# A nanobody interface on the helices of gamma-soluble NSF attachment protein

An exposed helical surface poses two chemical problems at once. Its nonpolar side chains must be covered closely enough to exclude water, while the charged and polar groups beside them need partners to replace the water they lose. The site studied here, on gamma-soluble NSF attachment protein, was of this kind, and the binder was a nanobody of 115 residues.

Target sequence: MAAQKINEGLEHLAKAEKYLKTGFLKWKPDYDSAASEYGKAAVAFKNAKQFEQAKDACLREAVAHENNRALFHAAKAYEQAGMMLKVSNTVSKWLWRYSELANS

Starting nanobody: QVQLVESGGALVQPGGSLRLSCAASGFTISGSLLRWYRQAPGKEREWVAGMLSGRHFISYEDSVKGRFTISRDDARNTVYLQMNSLKPEDTAVYYCNVEDDDDYWGQGTQVTVSS

Modelled complex:
């Protein structure tokens, strides 16, 4: 279940990068579709409790929204990235610290 | 013509190590989603590890985390799976998967962990 969500997150990241590719028939990135896929990746990683990866996906979503001139959505995505970092760093760090002190 | 060829599967004792290789031809693995799956007898194929080519996203199924390492060599156009501290429950046919516009699979390589 967690493994399936992690694999889904990777698939969404790959789709986002495909939308950002340019080439012979596509001269500019599809930032809107890329932002959507990065957002789906962030949700998948969050549901699998992979908060560092969820944070990175949110940051990539925010940059895609900025490139698409969707500044409100970019701001929301940056906010979500901050929430992912805060949960992963603060809670895990303090729980580890208290566990070490209580059990040593 | 696109082809993925796995190699390195063997019979090994518990606690042993193996390195699987997946050589790609007919396309470049750069920019692709690179994955390993496995299928034990009588079970569904399950995802084991994945990495997004050209990025730092690397992830593992919980039962192999810390024991298995996915990697790649772009110059050799090859994906690897280093398997350490092998257990009998790791016995399976291991498949390489590369996803780009199309979904490519290798033929599989047998890994057997037994005393």
């Amino acid at each position: 279940m967690a493994a399936q969500k992690i694999n889904e997150g990777l698939e969404h990241l790959a789709k986002a990068e495909k939308y950002l590719k340019t080439g012979f028939l596509k001269w500019k990135p599809d930032y809107d579709s890329a932002a959507s896929e990065y957002g789906k990746a962030a949700v998948a990683f969050k549901n699998a409790k992979q908060f560092e990866q969820a944070k990175d996906a949110c940051l990539r979503e925010a940059v895609a929204h900025e490139n698409n001139r969707a500044l409100f959505h970019a701001a929301k995505a940056y906010e979500q990235a901050g929430m992912m970092l805060k949960v992963s760093n603060t809670v895990s760090k303090w729980l580890w610290r208290y566990s070490e002190l209580a059990n040593s | 013509q696109v082809q993925l060829v796995e190699s390195g599967g063997a019979l090994v004792q518990p606690g042993g190590s193996l390195r699987l290789s997946c050589a790609a031809s007919g396309f470049t693995i750069s920019g692709s989603l690179l994955r390993w799956y496995r299928q034990a007898p009588g079970k569904e194929r399950e995802w084991v590890a994945g990495m997004l080519s050209g990025r730092h996203f690397i992830s593992y199924e919980d039962s192999v985390k810390g024991r298995f390492t996915i990697s790649r060599d772009d110059a050799r156009n090859t994906v690897y799976l280093q398997m350490n501290s092998l257990k009998p429950e790791d016995t399976a046919v291991y498949y390489c998967n590369v996803e780009d516009d199309d979904d490519y699979w290798g033929q599989g390589t047998q890994v057997t962990v037994s005393s």

All structures and outcomes were computed, and none was confirmed by experiment. Residues were numbered sequentially along each chain, without an antibody numbering scheme. A script chose the substitutions and applied them to the template, meaning the best design up to that point.

## The CDR2 loop and its neighbors

The first variant combined L52V and H56I in CDR2. Leu52 had rested against the target's Leu13, Ala14 and Glu17, while His56 only grazed its Asp56 and Arg60. I read the pair as neutral for predicted binding, and the template was kept. Val52 met target Leu10, Leu13 and Ala14, and Ile56 remained peripheral, so one aliphatic contact had apparently replaced another of similar value.

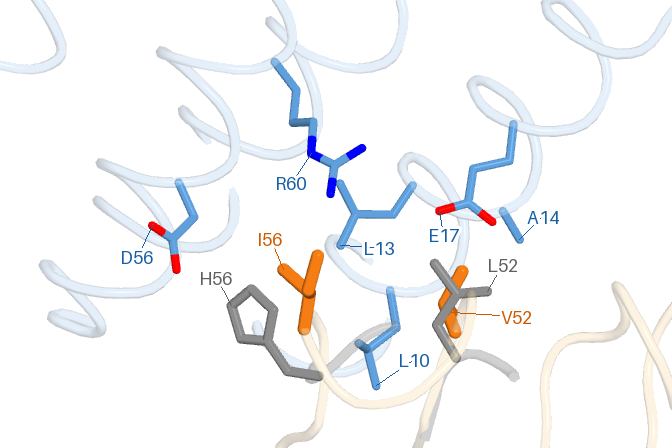
L52V and H56I near target Leu13, Glu17 and Arg60, with old side chains in gray, new ones in orange and target residues in blue. Throughout, dashed lines are the polar contacts of just the one model drawn; some don't hold up in repeat predictions, and the text doesn't count them.

L52H and R55H replaced the same leucine and a CDR2 arginine, which had formed a salt bridge with target Glu17 while lying near the like charge of target Arg60. The modeled complex suggested much looser binding than the template's. No reliable pose emerged. Histidine is more polar than leucine and mostly uncharged at neutral pH, so either lost packing or the lost salt bridge could have been responsible.

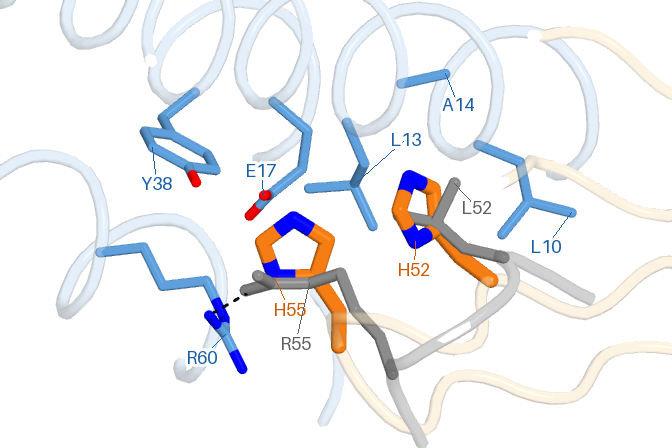
L52H and R55H beside target Leu13, Glu17 and Arg60.

S53G removed a CDR2 side chain at the fringe of target Glu17, and D103N neutralized a CDR3 residue with no stable partner. Scoring suggested essentially unchanged binding, and neither was adopted. The contacts also stayed as they were, implying that these side chains contributed little in this background.

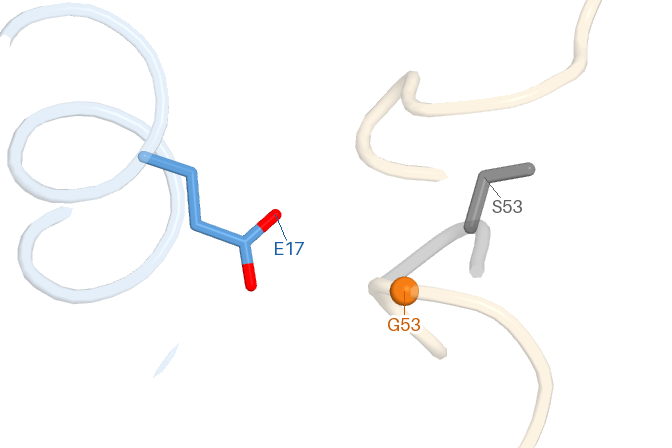
S53G next to target Glu17.

L33V shortened a CDR1 leucine that had covered target Leu10, Glu11 and Ala14, while R55F removed the arginine paired with target Glu17. As I interpreted the prediction, this was a large loss for binding. The nanobody could not be placed with confidence. Valine may have fallen short of the helix, and phenylalanine cannot form a salt bridge, but the two effects were not separated.

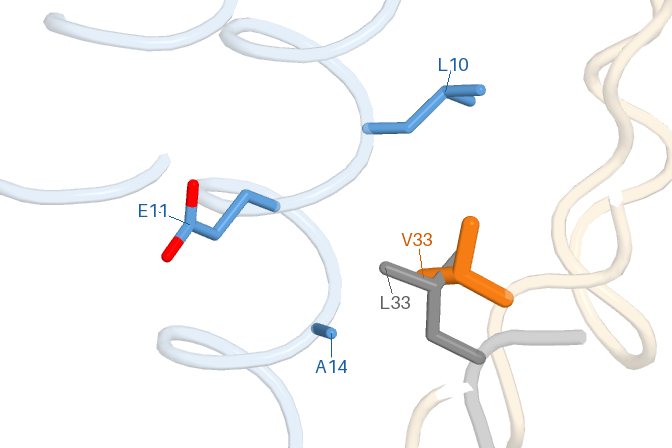
L33V facing target Leu10, Glu11 and Ala14.

L52V and H56I then reappeared together with G54S. Gly54 had made no lasting contact, Leu52 lay on target Leu13, Ala14 and Glu17, and His56 was marginal. The model pointed to tighter binding, and this variant became the template. Ser54 hydrogen-bonded to target Glu17 through both backbone and side chain, and the backbone of binder Ser53 joined in. Val52 packed against target Leu13 and Glu17, and Ile56 against target Arg60. Because only G54S distinguished this variant from the first, the gain could be assigned to serine in this background, probably because it organized the loop's hydrogen-bond donors around the carboxylate.

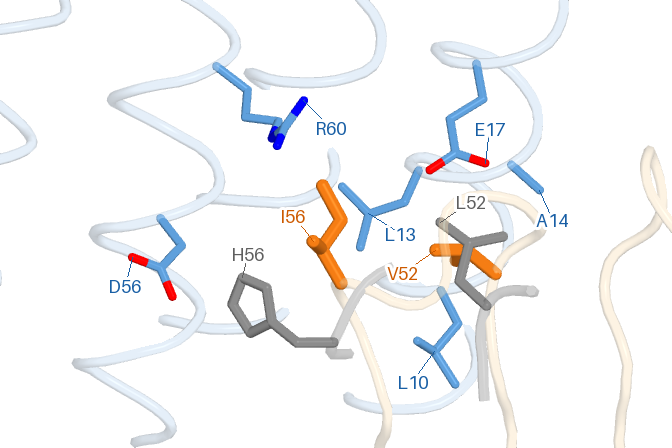
L52V and H56I among target Leu13, Glu17, Asp56 and Arg60.

## Contacts across the three loops

L33V, S59G and D101L altered each CDR. Leu33 had covered target Leu10, Glu11 and Ala14, Ser59 had touched target Leu10 and hydrogen-bonded to Gln53, and Asp101 had paired with target Lys18. Scoring suggested far poorer binding, and the template stood. No dependable complex was obtained, plausibly because packing, a hydrogen bond and a salt bridge were all compromised together.

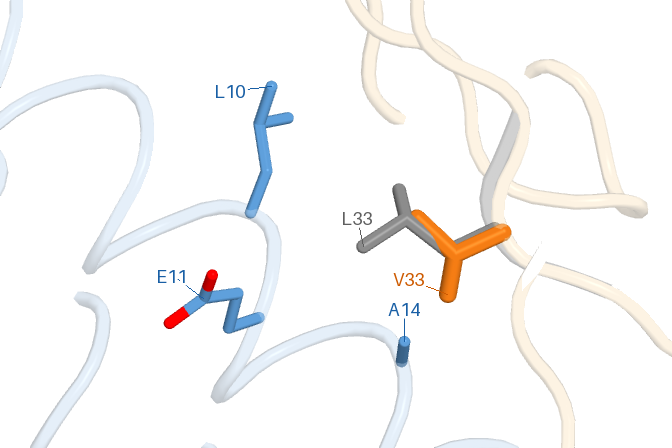
L33V near target Leu10, Glu11 and Ala14, with the variant laid onto the template's pose.

V52G, I56F and D102H changed the valine on target Leu13 and Glu17, the isoleucine on target Arg60, and a CDR3 aspartate without a steady contact. I took the result as a severe loss of predicted binding. The binding geometry was uncertain. Glycine would have removed packing and made the loop more flexible, although the other substitutions may have contributed.

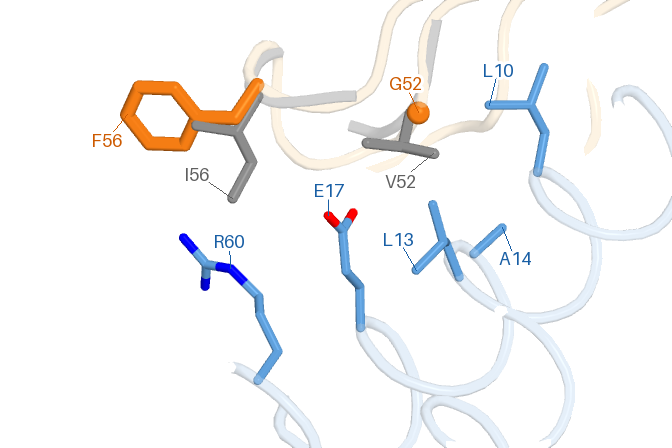
V52G and I56F superimposed on the template's pose, near target Leu13, Glu17 and Arg60.

G31E added a carboxylate where a CDR1 glycine had just brushed target Lys21, and D103S removed one from a CDR3 position with no regular partner. The modeled complex indicated tighter binding, and both were carried forward. Glu31 lay against Lys21 in a target loop and formed a salt bridge with it, whereas Ser103 remained unengaged. The ion pair offered the likeliest explanation, though G31E was never examined alone.

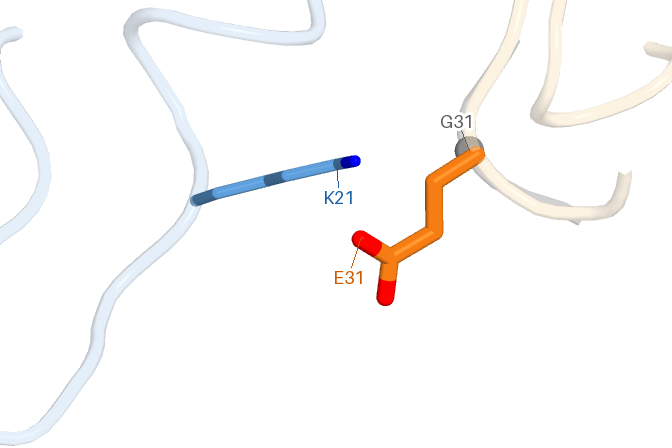
G31E beside target Lys21.

S53T and S54N replaced the CDR2 serines that held target Glu17 through their backbones and hydroxyls. Scoring suggested poorer binding, so the serines stayed. Thr53 scarcely reached the glutamate, Asn54 kept only a side-chain hydrogen bond, and binder Ile56 left target Arg60. The larger residues seemed to have disturbed the loop conformation that presented the backbone to Glu17.

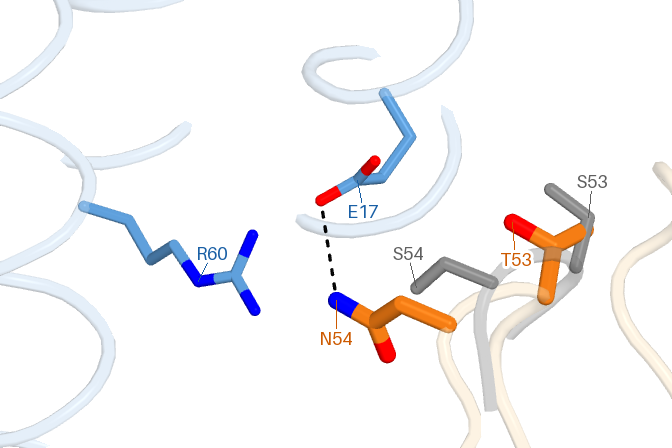
S53T and S54N with target Glu17 and Arg60.

S53A removed one of those hydroxyls, and E99L replaced a CDR3 glutamate that had sat close to target Glu11. In my reading this was a predicted gain for binding, and the variant became the template. Ala53 preserved the backbone hydrogen bond to target Glu17, so the hydroxyl appeared dispensable, while Leu99 packed against Glu11. Exchanging repulsion between carboxylates for a packing contact probably helped, although the share of each substitution remained unknown.

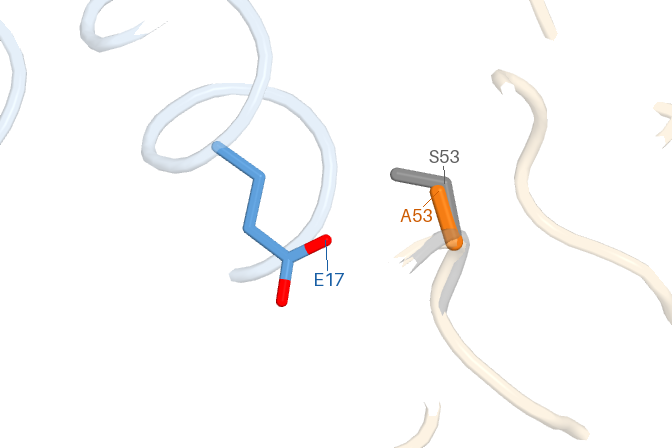
S53A alongside target Glu17.

V52L and I56H restored the starting residues where valine had contacted target Leu13 and Glu17 and isoleucine had contacted target Arg60. The model suggested looser binding than the template's, and the reversal was dropped. Leu52 regained target Ala14, but His56 found no stable partner, and binder Ala53 and Ser54 lost their backbone bonds to Glu17. The valine and isoleucine pair, initially neutral, thus seemed to matter once there was a hydrogen-bonded loop to support.

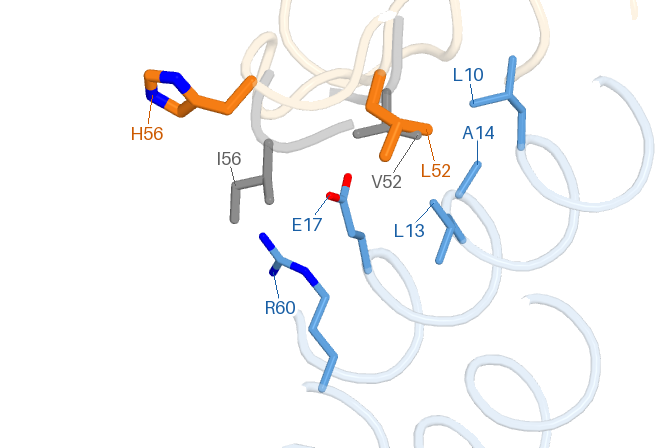
V52L and I56H near target Leu13, Ala14, Glu17 and Arg60.

## The helical face from target Asn7 to Glu17

L33Y enlarged the leucine over target Leu10, Glu11 and Ala14, and G50F placed a ring on a CDR2 glycine that had lightly touched Leu10. Scoring suggested much weaker binding, and the template was retained. No trustworthy pose was found. The space over this helix was perhaps too shallow for one or both aromatic rings.

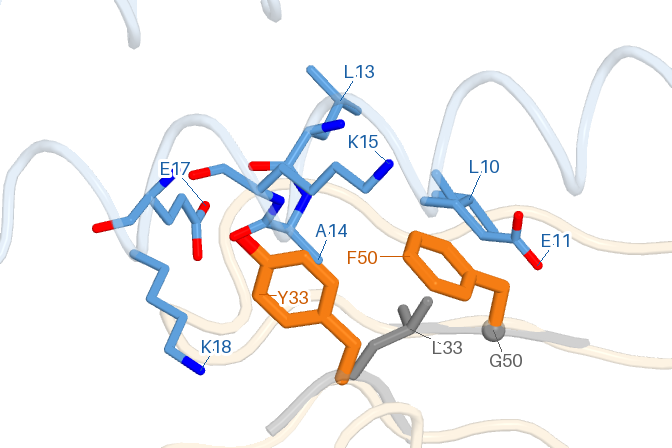
L33Y and G50F laid onto the template's pose, facing target Leu10, Glu11 and Ala14.

E31P and G50M altered the same glycine near target Leu10 along with Glu31, which in this template only skimmed target Lys21. I regarded the pair as a major loss for computed binding. The prediction did not settle on an orientation. Methionine may have crowded the helix, as proposed for phenylalanine, while proline could have distorted CDR1.

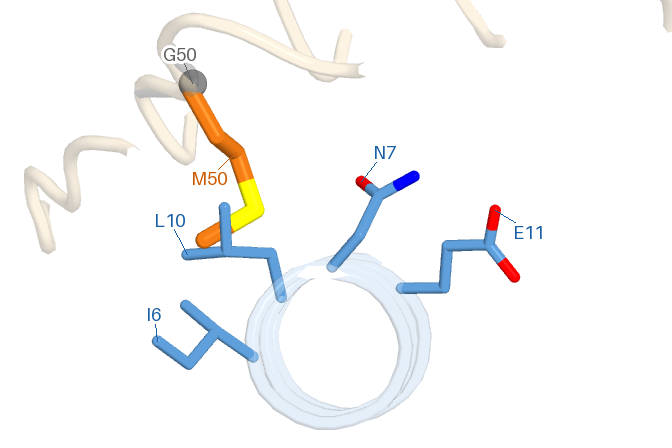
G50M overlaid on the template's pose, near target Ile6, Asn7, Leu10 and Glu11.

E31G, V52G and A53S changed the residue bordering target Lys21, the valine on target Leu13 and Glu17, and the alanine whose backbone bound Glu17. The modeled complex implied far looser binding, and none was kept. Neither glycine held a steady contact. Ser53 hydrogen-bonded to Glu17, but binder Ser54 lost its backbone bond and Ile56 parted from target Arg60. Together with the earlier Gly52 variant, this suggested, without isolating the cause, that CDR2 needed a side chain at position 52 to seat it.

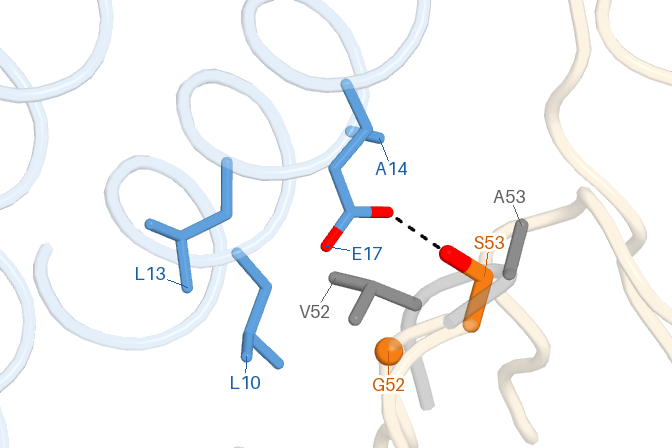
V52G and A53S opposite target Leu13, Ala14 and Glu17.

R35S and G50R in effect relocated an arginine. Arg35 in CDR1 had hydrogen-bonded to target Asn7 and formed a salt bridge with target Glu11, while Gly50 lay at the edge of target Leu10. Scoring suggested a steep fall in binding, leaving the template in place. No pose was credible enough to inspect. Serine could not reproduce the ion pair, and arginine again brought bulk to position 50.

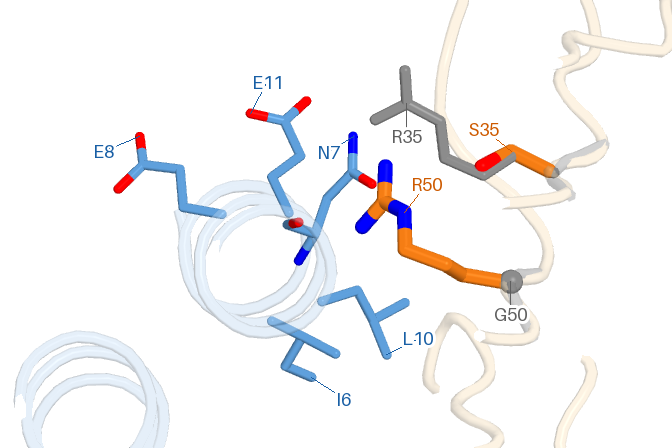
R35S and G50R placed on the template's pose, by target Asn7, Leu10 and Glu11.

R35Y, A53Y and L99G replaced the arginine engaging target Asn7 and Glu11, the alanine bonded to target Glu17, and the leucine resting on Glu11. To my eye, the prediction marked a large loss for binding. The arrangement of the complex was unresolved. Glu11 had presumably lost both a countercharge and a packing partner, and Tyr53 may also have strained CDR2.

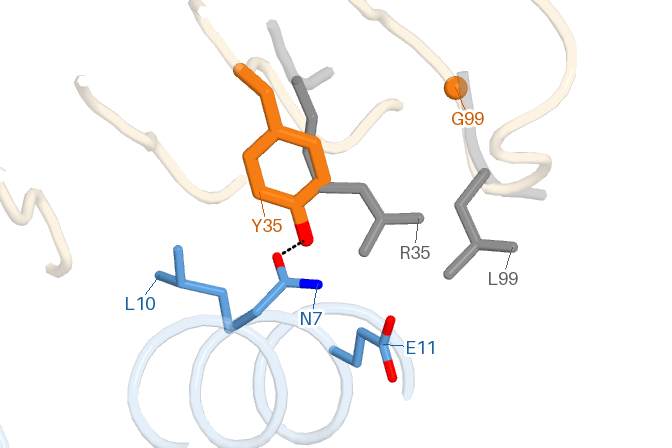
R35Y and L99G around target Asn7, Leu10 and Glu11.

L33V was combined with I58D and S59T in CDR2. Leu33 had covered target Leu10, Glu11 and Ala14, Ile58 had hardly reached target Gln53, and Ser59 had contacted both Leu10 and Gln53. The model indicated much looser binding, and the variant was set aside. It gave no reliable contacts. Every variant containing Val33 had fared badly, consistent with a need for leucine's reach, but each had carried other substitutions.

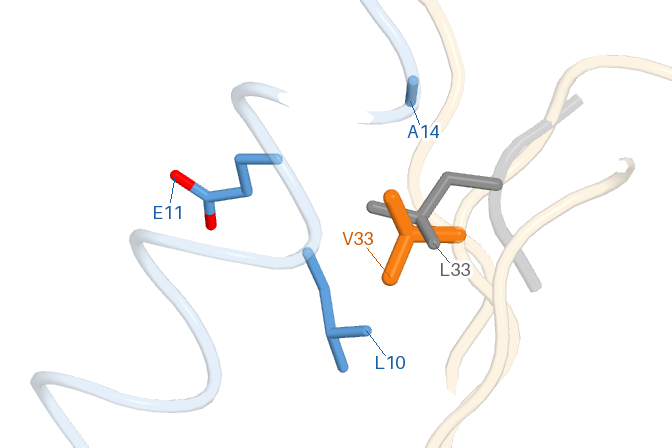
L33V over target Leu10, Glu11 and Ala14.

R35H exchanged the arginine at target Asn7 and Glu11, and S54A removed the hydroxyl bonded to target Glu17. Scoring suggested greatly reduced binding, and the template was unchanged. Without a well-defined pose, I could only infer that a short, largely neutral histidine and a nonpolar alanine served the target's glutamates poorly.

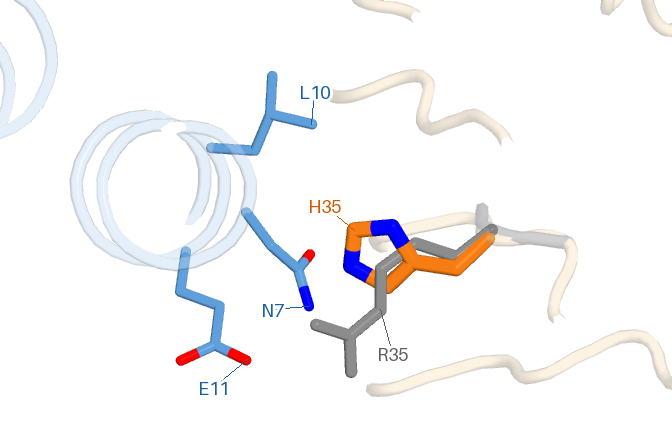
R35H mapped onto the template's pose, beside target Asn7, Leu10 and Glu11.

## The surface between target Leu13 and Arg60

V52Q and F57W enlarged two CDR2 residues. Val52 had lain on target Leu13 and Glu17, and Phe57 on target Leu13, Asp56, Ala57 and Arg60. I judged the pair a heavy loss for predicted binding, and it was not adopted. Gln52 hydrogen-bonded to the backbone of target Leu10, and Trp57 extended to target Phe45 and Gln53. However, binder Ala53 and Ser54 lost their backbone bonds to Glu17, and Ile56 lost Arg60. The new contacts apparently came at the expense of a more valuable loop arrangement.

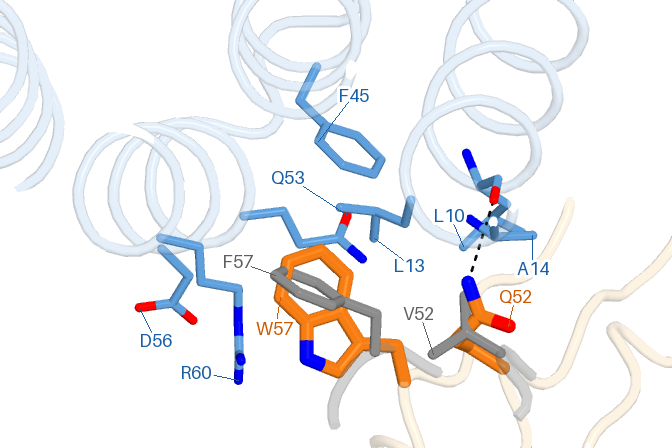
V52Q and F57W among target Leu10, Leu13, Phe45, Gln53 and Arg60.

## The interface as a whole

The best design carried G31E, L52V, S53A, G54S, H56I, E99L and D103S. It was predicted to bind far better than the starting nanobody, and its interface was modeled with confidence.

Final sequence: QVQLVESGGALVQPGGSLRLSCAASGFTISESLLRWYRQAPGKEREWVAGMVASRIFISYEDSVKGRFTISRDDARNTVYLQMNSLKPEDTAVYYCNVLDDDSYWGQGTQVTVSS

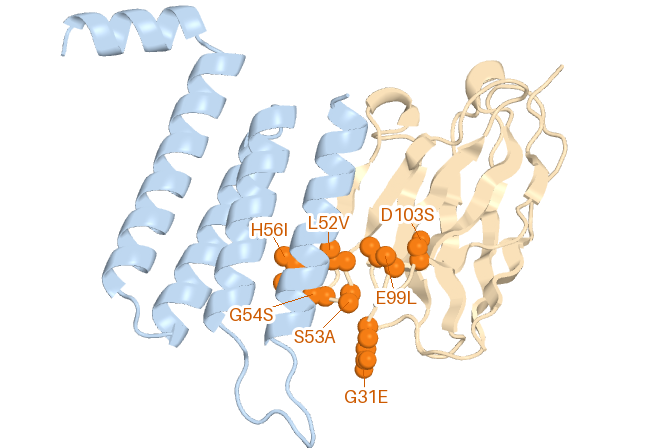
The final complex, with the target in pale blue, the binder in pale orange and the side chains that differ from the start as orange spheres.

The predictions favored a closely fitted nonpolar center, with binder Leu33, Val52 and Phe57 covering the patch around target Leu10, Leu13 and Ala14, and binder Ile56 leaning on target Arg60. From the framework, Trp47 covered target Ala3, Ile6 and Leu10 and joined Tyr37 in hydrogen-bonding to target Asn7, although neither framework residue was varied.

Around that center, they favored complementary polar groups: an arginine at binder position 35 for target Asn7 and Glu11, a small residue at 53 and a serine at 54 for target Glu17, and a serine at 59 for target Gln53. The preferred design had an uncharged leucine at 99 beside Glu11, and its Asp100 and Asp101 paired with target Lys18. The value of binder Glu31 was less certain, since its salt bridge did not persist.

The predictions disfavored variants that put bulk at binder position 50, replaced Leu33 or Arg35, placed glycine or a polar residue at 52, or drew the CDR2 backbone away from target Glu17. Early variants lacking binder Arg55 also fared badly. These cautions came from combined substitutions, so the cost of each individual change remained an inference.